The target was the E9imm peptide from Micromonospora.

Target sequence: MRRAISVPLARSEGGLPGKLTRDEAIRLVTLIMRLGYADHAELNDWLDRLERDLDYPDISELIFAVNPELTAVEVVDRAVAYRPAELPEAAPGG

Starting minibinder sequence: PSPAVEYVARVIRSKIEAVKRATGSPEEIRFMIKRALSYIAYLLRKFGLDEEEIERALDEIEEASERGDFDEVVRLARKLLELVERLGQ

Co-folded model of the target and the binder:
């Protein structure tokens, strides 16, 4: 009898070459939200990966600190829309 | 005090209040605590504040939560807060 039913998702998503796609990022955020990491080190690696690939410096805040909770799709879409360096010049305020 | 220490301390205080006011099943409260601990641990690592004594305090909180001793979770979280605040002195 084969107990060949494995969880293929956990192997490949964090190890893909290059930058996470949007769909891969959504799956990774979903895993984080379900506490699917093995330990804090794996969580940290996944969060660091998301921050690098989505160019968002505090992705953990979107995942863990927003109320009401965001969906994984909302987390990723908010992160990719983030443009803090695009603020207008602060000529009036200095 | 360090802005990083002040931020983490604020997060810890916020999560203590959330646990104190939590309604729901013990399983829901344990999940809330596990999420909070994951976030706090991540912040501490990111800011270079993840010393051995701090990590031990996080483990103690998780162990109390697994036992369903949420009053002890709050007490241990206050001890964690004191340890973190000492790093900012």
């Amino acid at each position: 009898m084969r107990r060949a039913i494995s969880v293929p998702l956990a192997r490949s998503e964090g190890g893909l070459p290059g930058k996470l796609t949007r769909d891969e990022a959504i799956r990774l955020v979903t895993l984080i939200m379900r506490l699917g990491y093995a330990d804090h080190a794996e969580l940290n690696d996944w969060l660091d990966r998301l921050e690098r690939d989505l160019d968002y410096p505090d992705i953990s805040e979107l995942i863990f600190a927003v109320n009401p909770e965001l969906t994984a799709v909302e987390v990723v879409d908010r992160a990719v829309a983030y443009r803090p360096a695009e603020l207008p010049e602060a000529a009036p305020g200095g | 005090p360090s802005p990083a220490v002040e931020y983490v301390a604020r997060v810890i205080r916020s999560k203590i209040e959330a646990v104190k006011r939590a309604t729901g099943s013990p399983e829901e409260i344990r999940f809330m605590i596990k999420r909070a601990l994951s976030y706090i641990a991540y912040l501490l690592r990111k800011f270079g504040l993840d010393e051995e004594e701090i990590e031990r305090a996080l483990d103690e909180i998780e162990e109390a939560s697994e036992r369903g001793d949420f009053d002890e979770v709050v007490r241990l979280a206050r001890k964690l807060l004191e340890l973190v605040e000492r790093l900012g002195q």

Structures and binding effects were all predicted computationally, and none was measured.

## Round 1: Y39L and Y42W

The mutations Y39L and Y42W, both in binder helix 2, were predicted to weaken binding. In the starting design, Y39 lay against target S60, F64 and A65, while Y42 touched target N44, L47 and S60 and hydrogen-bonded to E51. Both hydroxyl groups were removed, but the variant could not be docked reliably, leaving the cause uncertain. The starting design remained the parent sequence.

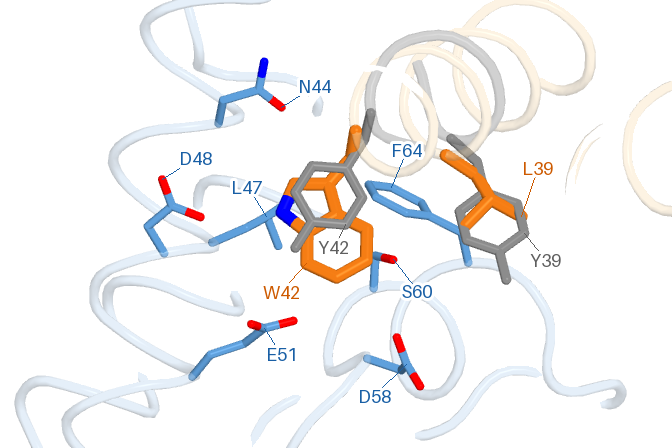
Y39L and Y42W, with old side chains in gray, new ones in orange and target residues, including L47, E51 and F64, in blue. In every panel, a dashed line is a polar contact in that particular model; some don't hold up in repeat predictions, and the text doesn't count them.

## Round 2: Y42D and R45S

Combining Y42D with R45S was predicted to be deleterious. Binder R45 had no stable partner, whereas Y42 faced target E51. Aspartate may have been repelled by this acidic neighborhood, although no dependable model of the complex emerged to support the inference.

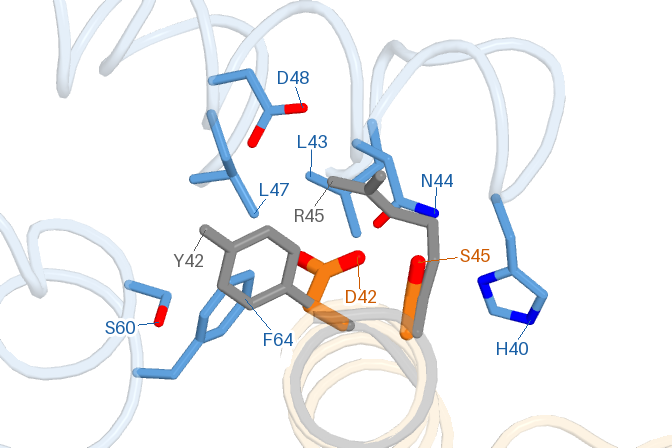
Y42D and R45S overlaid on the parent pose, near target H40, N44, L47 and D48.

## Round 3: F31P and K34V

The F31P and K34V variant was inferior by the score. Both original side chains rested on target L35, and their replacements could not be placed with confidence. Proline lacks a backbone amide hydrogen and valine is a poor helix former, so the pair may have disturbed helix 2 while also removing nonpolar surface.

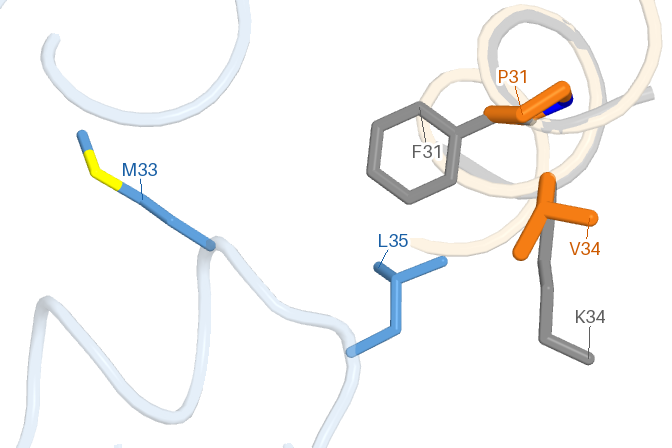
F31P and K34V overlaid on the parent pose, beside target M33 and L35.

## Round 4: S38A and Y42W

With S38A and Y42W, the binder was predicted to bind more weakly. Alanine could not reproduce the hydrogen bond from binder S38 to target Y37, and tryptophan lacked the hydroxyl that had reached target E51. The binding mode was unresolved, and neither mutation could be blamed individually.

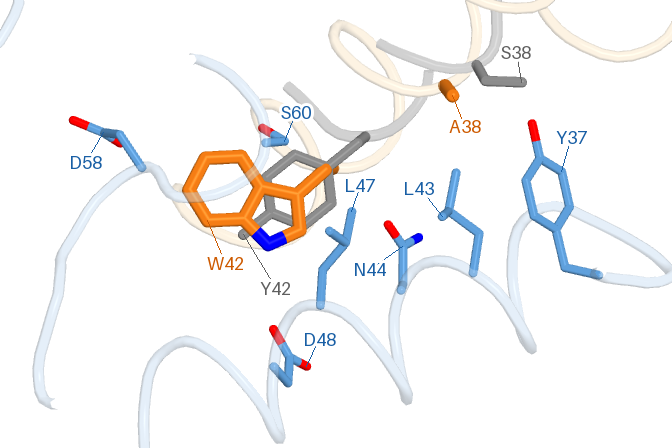
S38A and Y42W with target Y37, N44, L47 and S60.

## Round 5: R35H and Y39S

R35H together with Y39S was predicted to destabilize the complex. Binder R35 had packed against target L35, hydrogen-bonded to the I63 backbone and formed a salt bridge with E69. No reliable structure was obtained, but histidine was probably too short for those roles, and serine offered little of the surface of an aromatic ring.

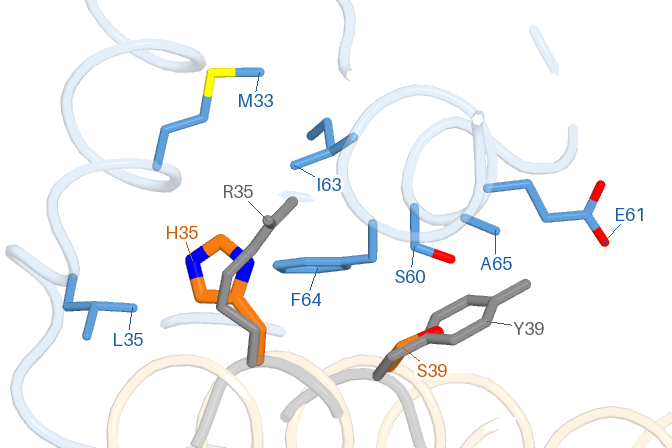
R35H and Y39S with target L35, I63, F64 and A65.

## Round 6: Y39F and Y42Q

The pair Y39F and Y42Q was inferior to the parent sequence by the score. Phenylalanine preserved the ring at binder position 39, while glutamine exchanged the ring beside target L47 for a neutral amide. Reduced packing at position 42 was one possible cause, though the docking was too uncertain to show it.

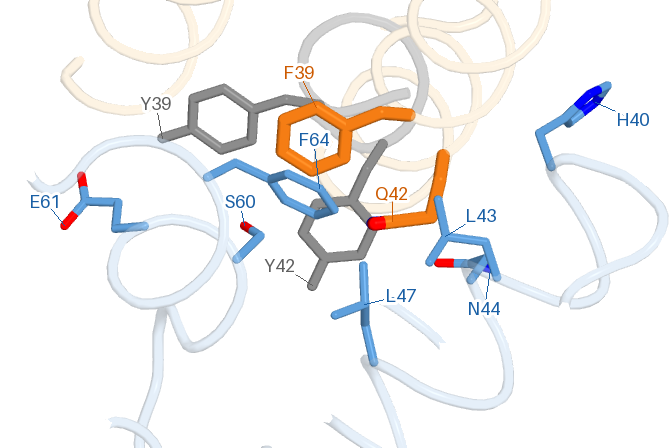
Y39F and Y42Q with target N44, L47, S60 and F64.

## Round 7: S38F and R45L

S38F and R45L, both in helix 2, were predicted to strengthen binding. In place of the serine's hydrogen bond to target Y37, F38 packed against a largely nonpolar patch of target L35, Y37, H40, L43 and F64. Binder L45 only grazed target H40. Elsewhere, binder K15 gained a hydrogen bond to target N67, while R35 lost its bond to the target I63 backbone and Y42 its contact with target N44.

The new packing plausibly outweighed these losses, although the mutations were not tested separately. This variant became the parent sequence.

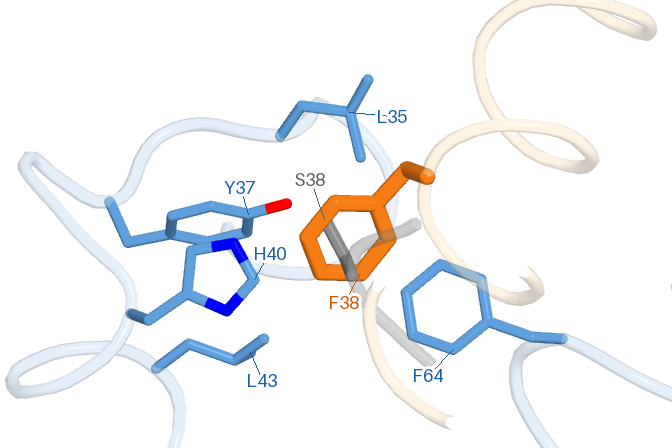
S38F among target L35, Y37, H40, L43 and F64.

## Round 8: L45R and D59E

The reversion L45R, accompanied by D59E in helix 3, was predicted to be deleterious. Binder position 45 still only brushed target H40, and position 59 had no persistent target contact before or after. Binder F38 lost its packing against target L43 and F64, which may have mattered, but the local contacts did not explain that shift.

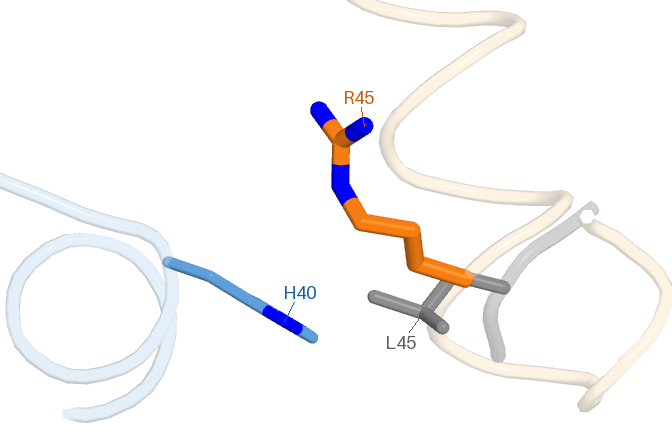
L45R beside target H40.

## Round 9: Y39W and Y42I

A binder carrying Y39W and Y42I was predicted to bind far more weakly. In the parent sequence, Y39 covered target S60, F64 and A65, and Y42 lay on target L43 and L47. The short, branched isoleucine may have fitted poorly, but without a trustworthy pose the two effects could not be separated.

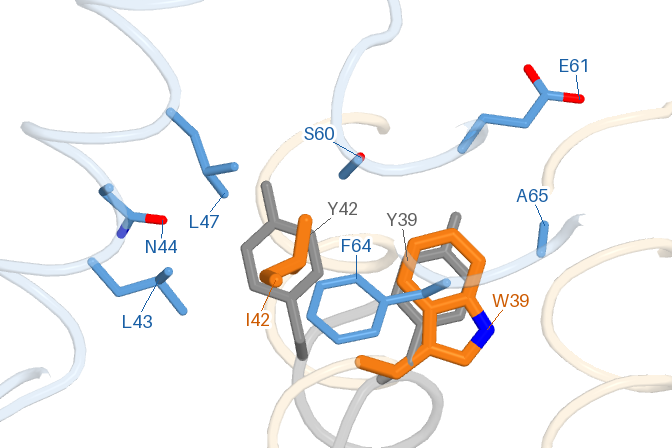
Y39W and Y42I with target L43, L47, F64 and A65.

## Round 10: F38M and Y39R

F38M and Y39R were together predicted to weaken binding. Two aromatic binder residues that contacted target F64 gave way to flexible side chains, one of them charged. Arginine may have suited the nonpolar surface of target F64 and A65 poorly, although the new arrangement could not be established.

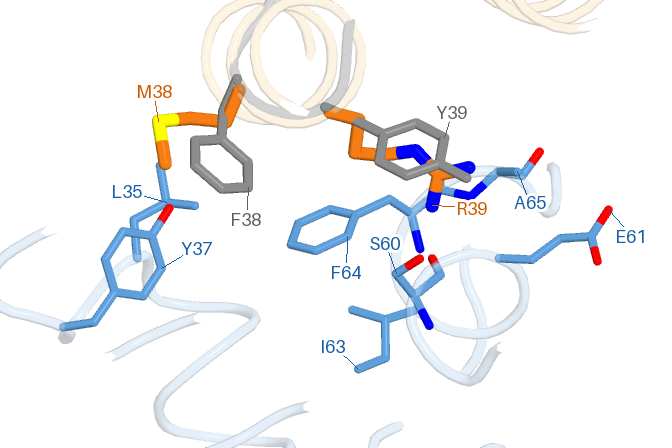
F38M and Y39R overlaid on the parent pose, near target L35, Y37, F64 and A65.

## Round 11: F38G

The single mutation F38G was predicted to stabilize the complex greatly. Glycine gave up the ring's packing and made only glancing contact with target Y37, H40 and L43. However, binder R35 regained its hydrogen bond to the target I63 backbone, A41 settled against target H40, and Y42 again met target N44. In helix 1, binder S14 and K15 lost their hydrogen bonds to target N67, and K15 also lost one to the target F64 backbone.

Glycine usually costs helix stability, but here it probably let helix 2 seat better. On this reading, phenylalanine had made useful contacts at its neighbors' expense. F38G was carried forward.

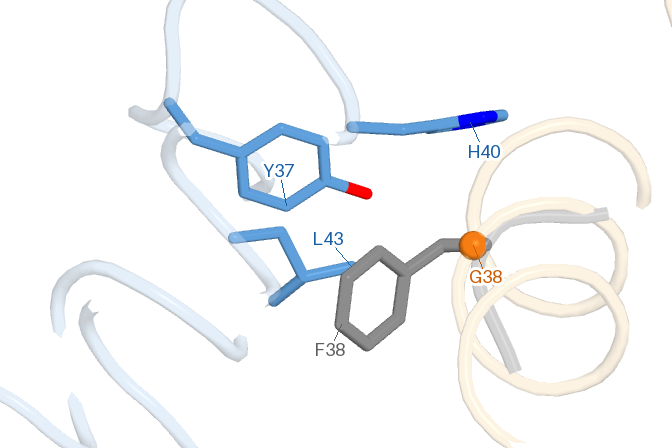
F38G near target Y37, H40 and L43, with the previous binder overlaid on the new pose.

## Round 12: R35K

R35K was predicted to be neutral. Lysine retained the positive charge and the packing against target L35 and F64, but lost the hydrogen bond to the I63 backbone and the salt bridge with E69. This suggested that those two polar contacts contributed little by themselves. The parent sequence kept R35.

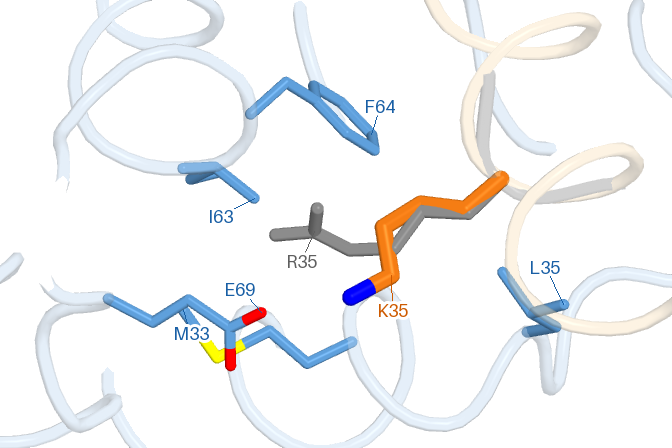
R35K with target L35, I63, F64 and E69.

## Round 13: A41S and E62R

A41S in helix 2 and E62R in helix 3 gave a design that was far inferior by the score. Binder S41 kept the packing against target H40 and added a hydrogen bond to it, while position 62 lost its faint contact with the same histidine. Burying a hydroxyl may have cost more than the bond repaid, or the charge reversal may have been unfavorable.

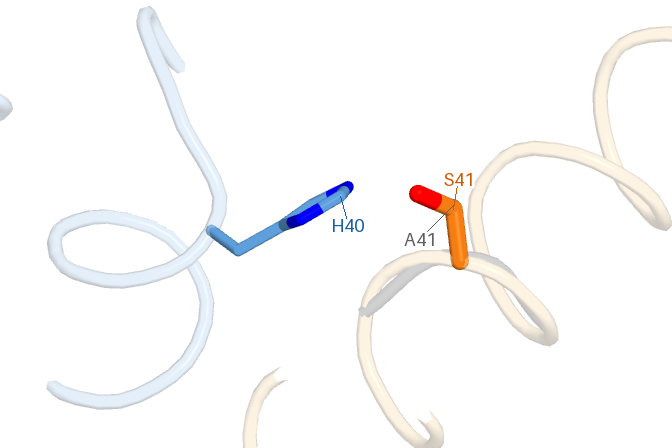
A41S beside target H40, with the parent binder overlaid on the new pose.

## Round 14: F31S and K46R

F31S with K46R was predicted to weaken binding substantially. Binder F31 had lain against target R34 and L35, whereas serine scarcely reached L35. Binder K46 had formed salt bridges with target E51 and D58, and arginine kept only the first. Binder R35 also lost its bond to the target I63 backbone. Either mutation, or both, could have been responsible.

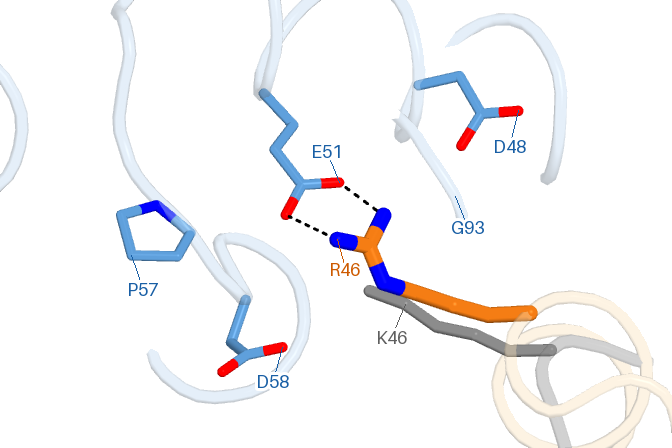
K46R with target D48, E51, P57 and D58.

## Round 15: R35E and Y42K

The combination of R35E and Y42K was predicted to be strongly deleterious. Glutamate put a negative charge where binder R35 had paired with target E69, and lysine replaced a tyrosine that now hydrogen-bonded to target D48 and E51. Repulsion at position 35 was a reasonable explanation, but no convincing pose was found and the lysine's own effect remained unknown.

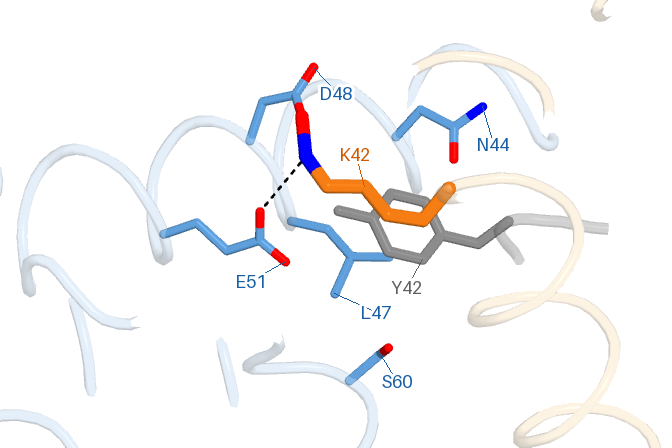
Y42K with target N44, L47, D48 and E51.

## Round 16: K15R and L43P

Introducing K15R in helix 1 and L43P in helix 2 was predicted to destabilize the complex severely. Binder K15 had only skimmed target F64, as binder L43 had target S60, so little direct contact was at stake. The variant had no well-defined binding mode, perhaps because proline distorted the main interface helix.

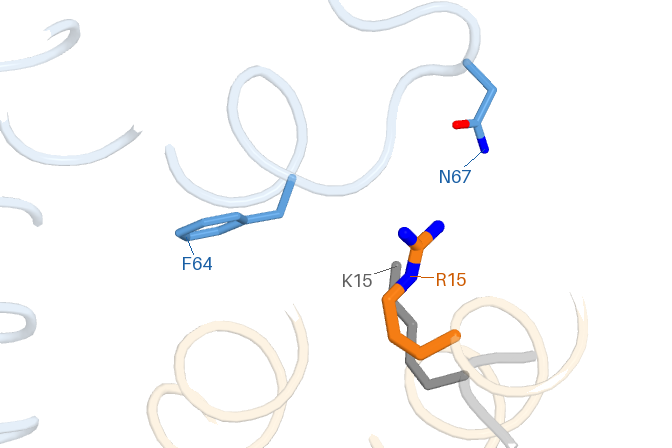
K15R near target F64 and N67.

## Round 17: P1S and Y39W

The P1S and Y39W variant was predicted to bind more tightly. Binder position 1 made no lasting target contact in either form. W39 preserved the packing against target S60, F64 and A65, extended it to E61 and hydrogen-bonded to S60, making the larger indole ring the likelier contributor. The contrast with round 9 suggested that Y42I, or the F38 background, had been the difficulty there. Both mutations entered the parent sequence.

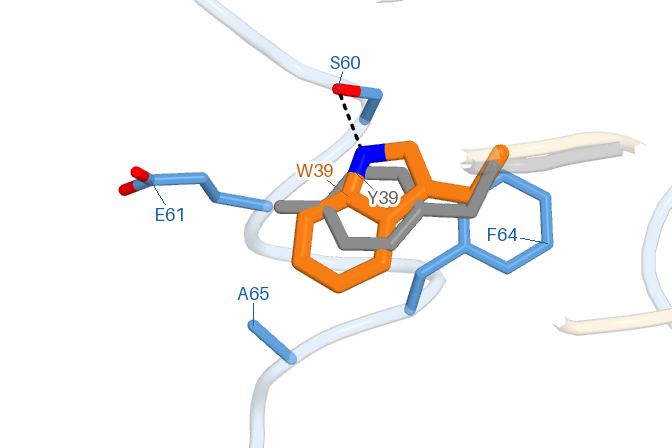
Y39W with target S60, E61, F64 and A65.

## Round 18: Y42R and L45R

Y42R and L45R were predicted to be beneficial together. Where tyrosine had hydrogen-bonded to target D48 and E51, binder R42 formed salt bridges with both. It also stayed against target L47 and hydrogen-bonded to the side chain and backbone of N44. Binder R45 touched target N44 as leucine had. Meanwhile, binder W39 lost its contacts with target S60, and F31 its contact with target R34.

Arginine's long stem and charged tip appeared to match a site combining leucine with acidic residues, although neither mutation was isolated. Both were retained.

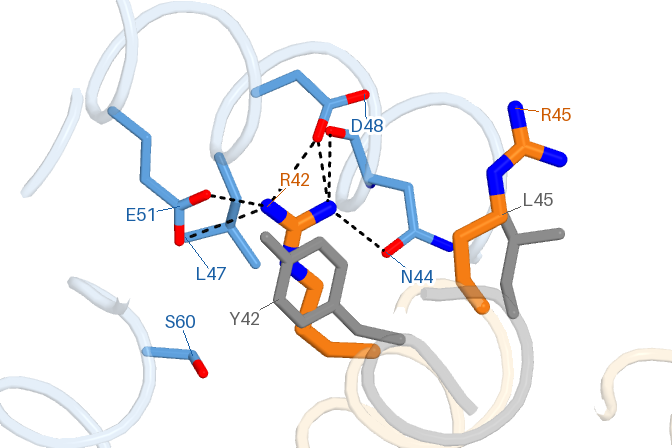
Y42R and L45R with target N44, L47, D48 and E51.

## Round 19: A41L

With A41L alone, the binder was predicted to bind much more weakly, and the parent sequence was kept. Leucine rested on target H40 just as alanine had, so the contacts did not explain the loss. The larger side chain may have held helix 2 away from the target.

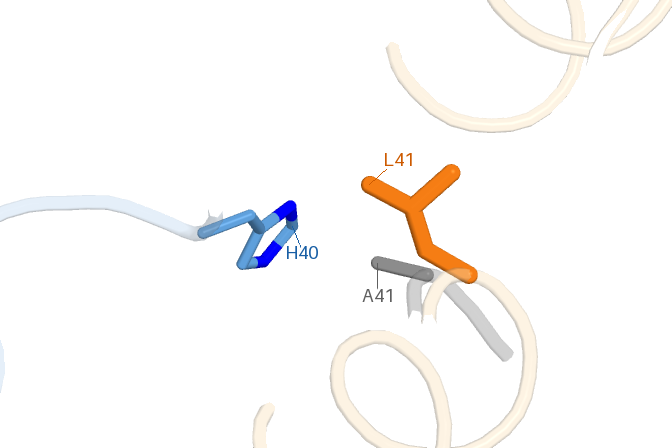
A41L beside target H40.

## The resulting design

The best design came from round 18 and was far superior to the start by the score, with a confidently modelled interface. Its net mutations were P1S, S38G, Y39W and Y42R, since position 45 had returned to arginine.

Final sequence: SSPAVEYVARVIRSKIEAVKRATGSPEEIRFMIKRALGWIARLLRKFGLDEEEIERALDEIEEASERGDFDEVVRLARKLLELVERLGQ

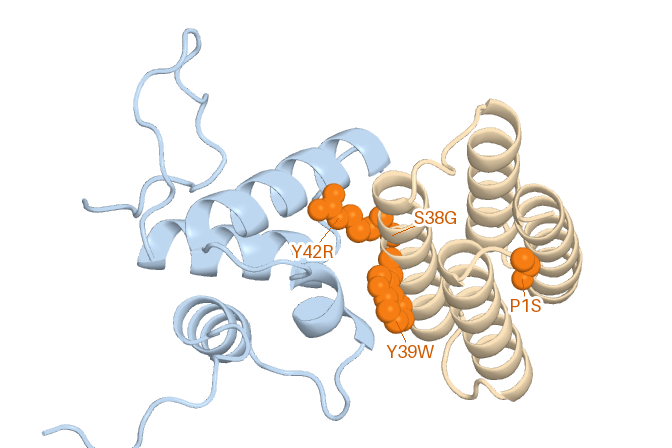
The final complex, with the target in pale blue, the binder in pale orange and side chains differing from the start as orange spheres.

The predictions favored an interface carried by binder helix 2. At one end, F31, K34 and R35 supplied nonpolar surface against target L35, and lysine served about as well as arginine at position 35. In the middle, they favored glycine at 38, a large aromatic residue at 39 against target F64 and A65, and a small alanine at 41 against target H40. At the other end, they favored positive charge, with R42 and K46 facing the acidic patch of target D48 and E51, and R45 resting on target N44.

The clearest thing to avoid was added bulk at binder position 41. Evidence from paired mutations also argued against proline in helix 2, acidic residues at 35 or 42, serine at 41, and loss of the aromatic rings at 31 or 39.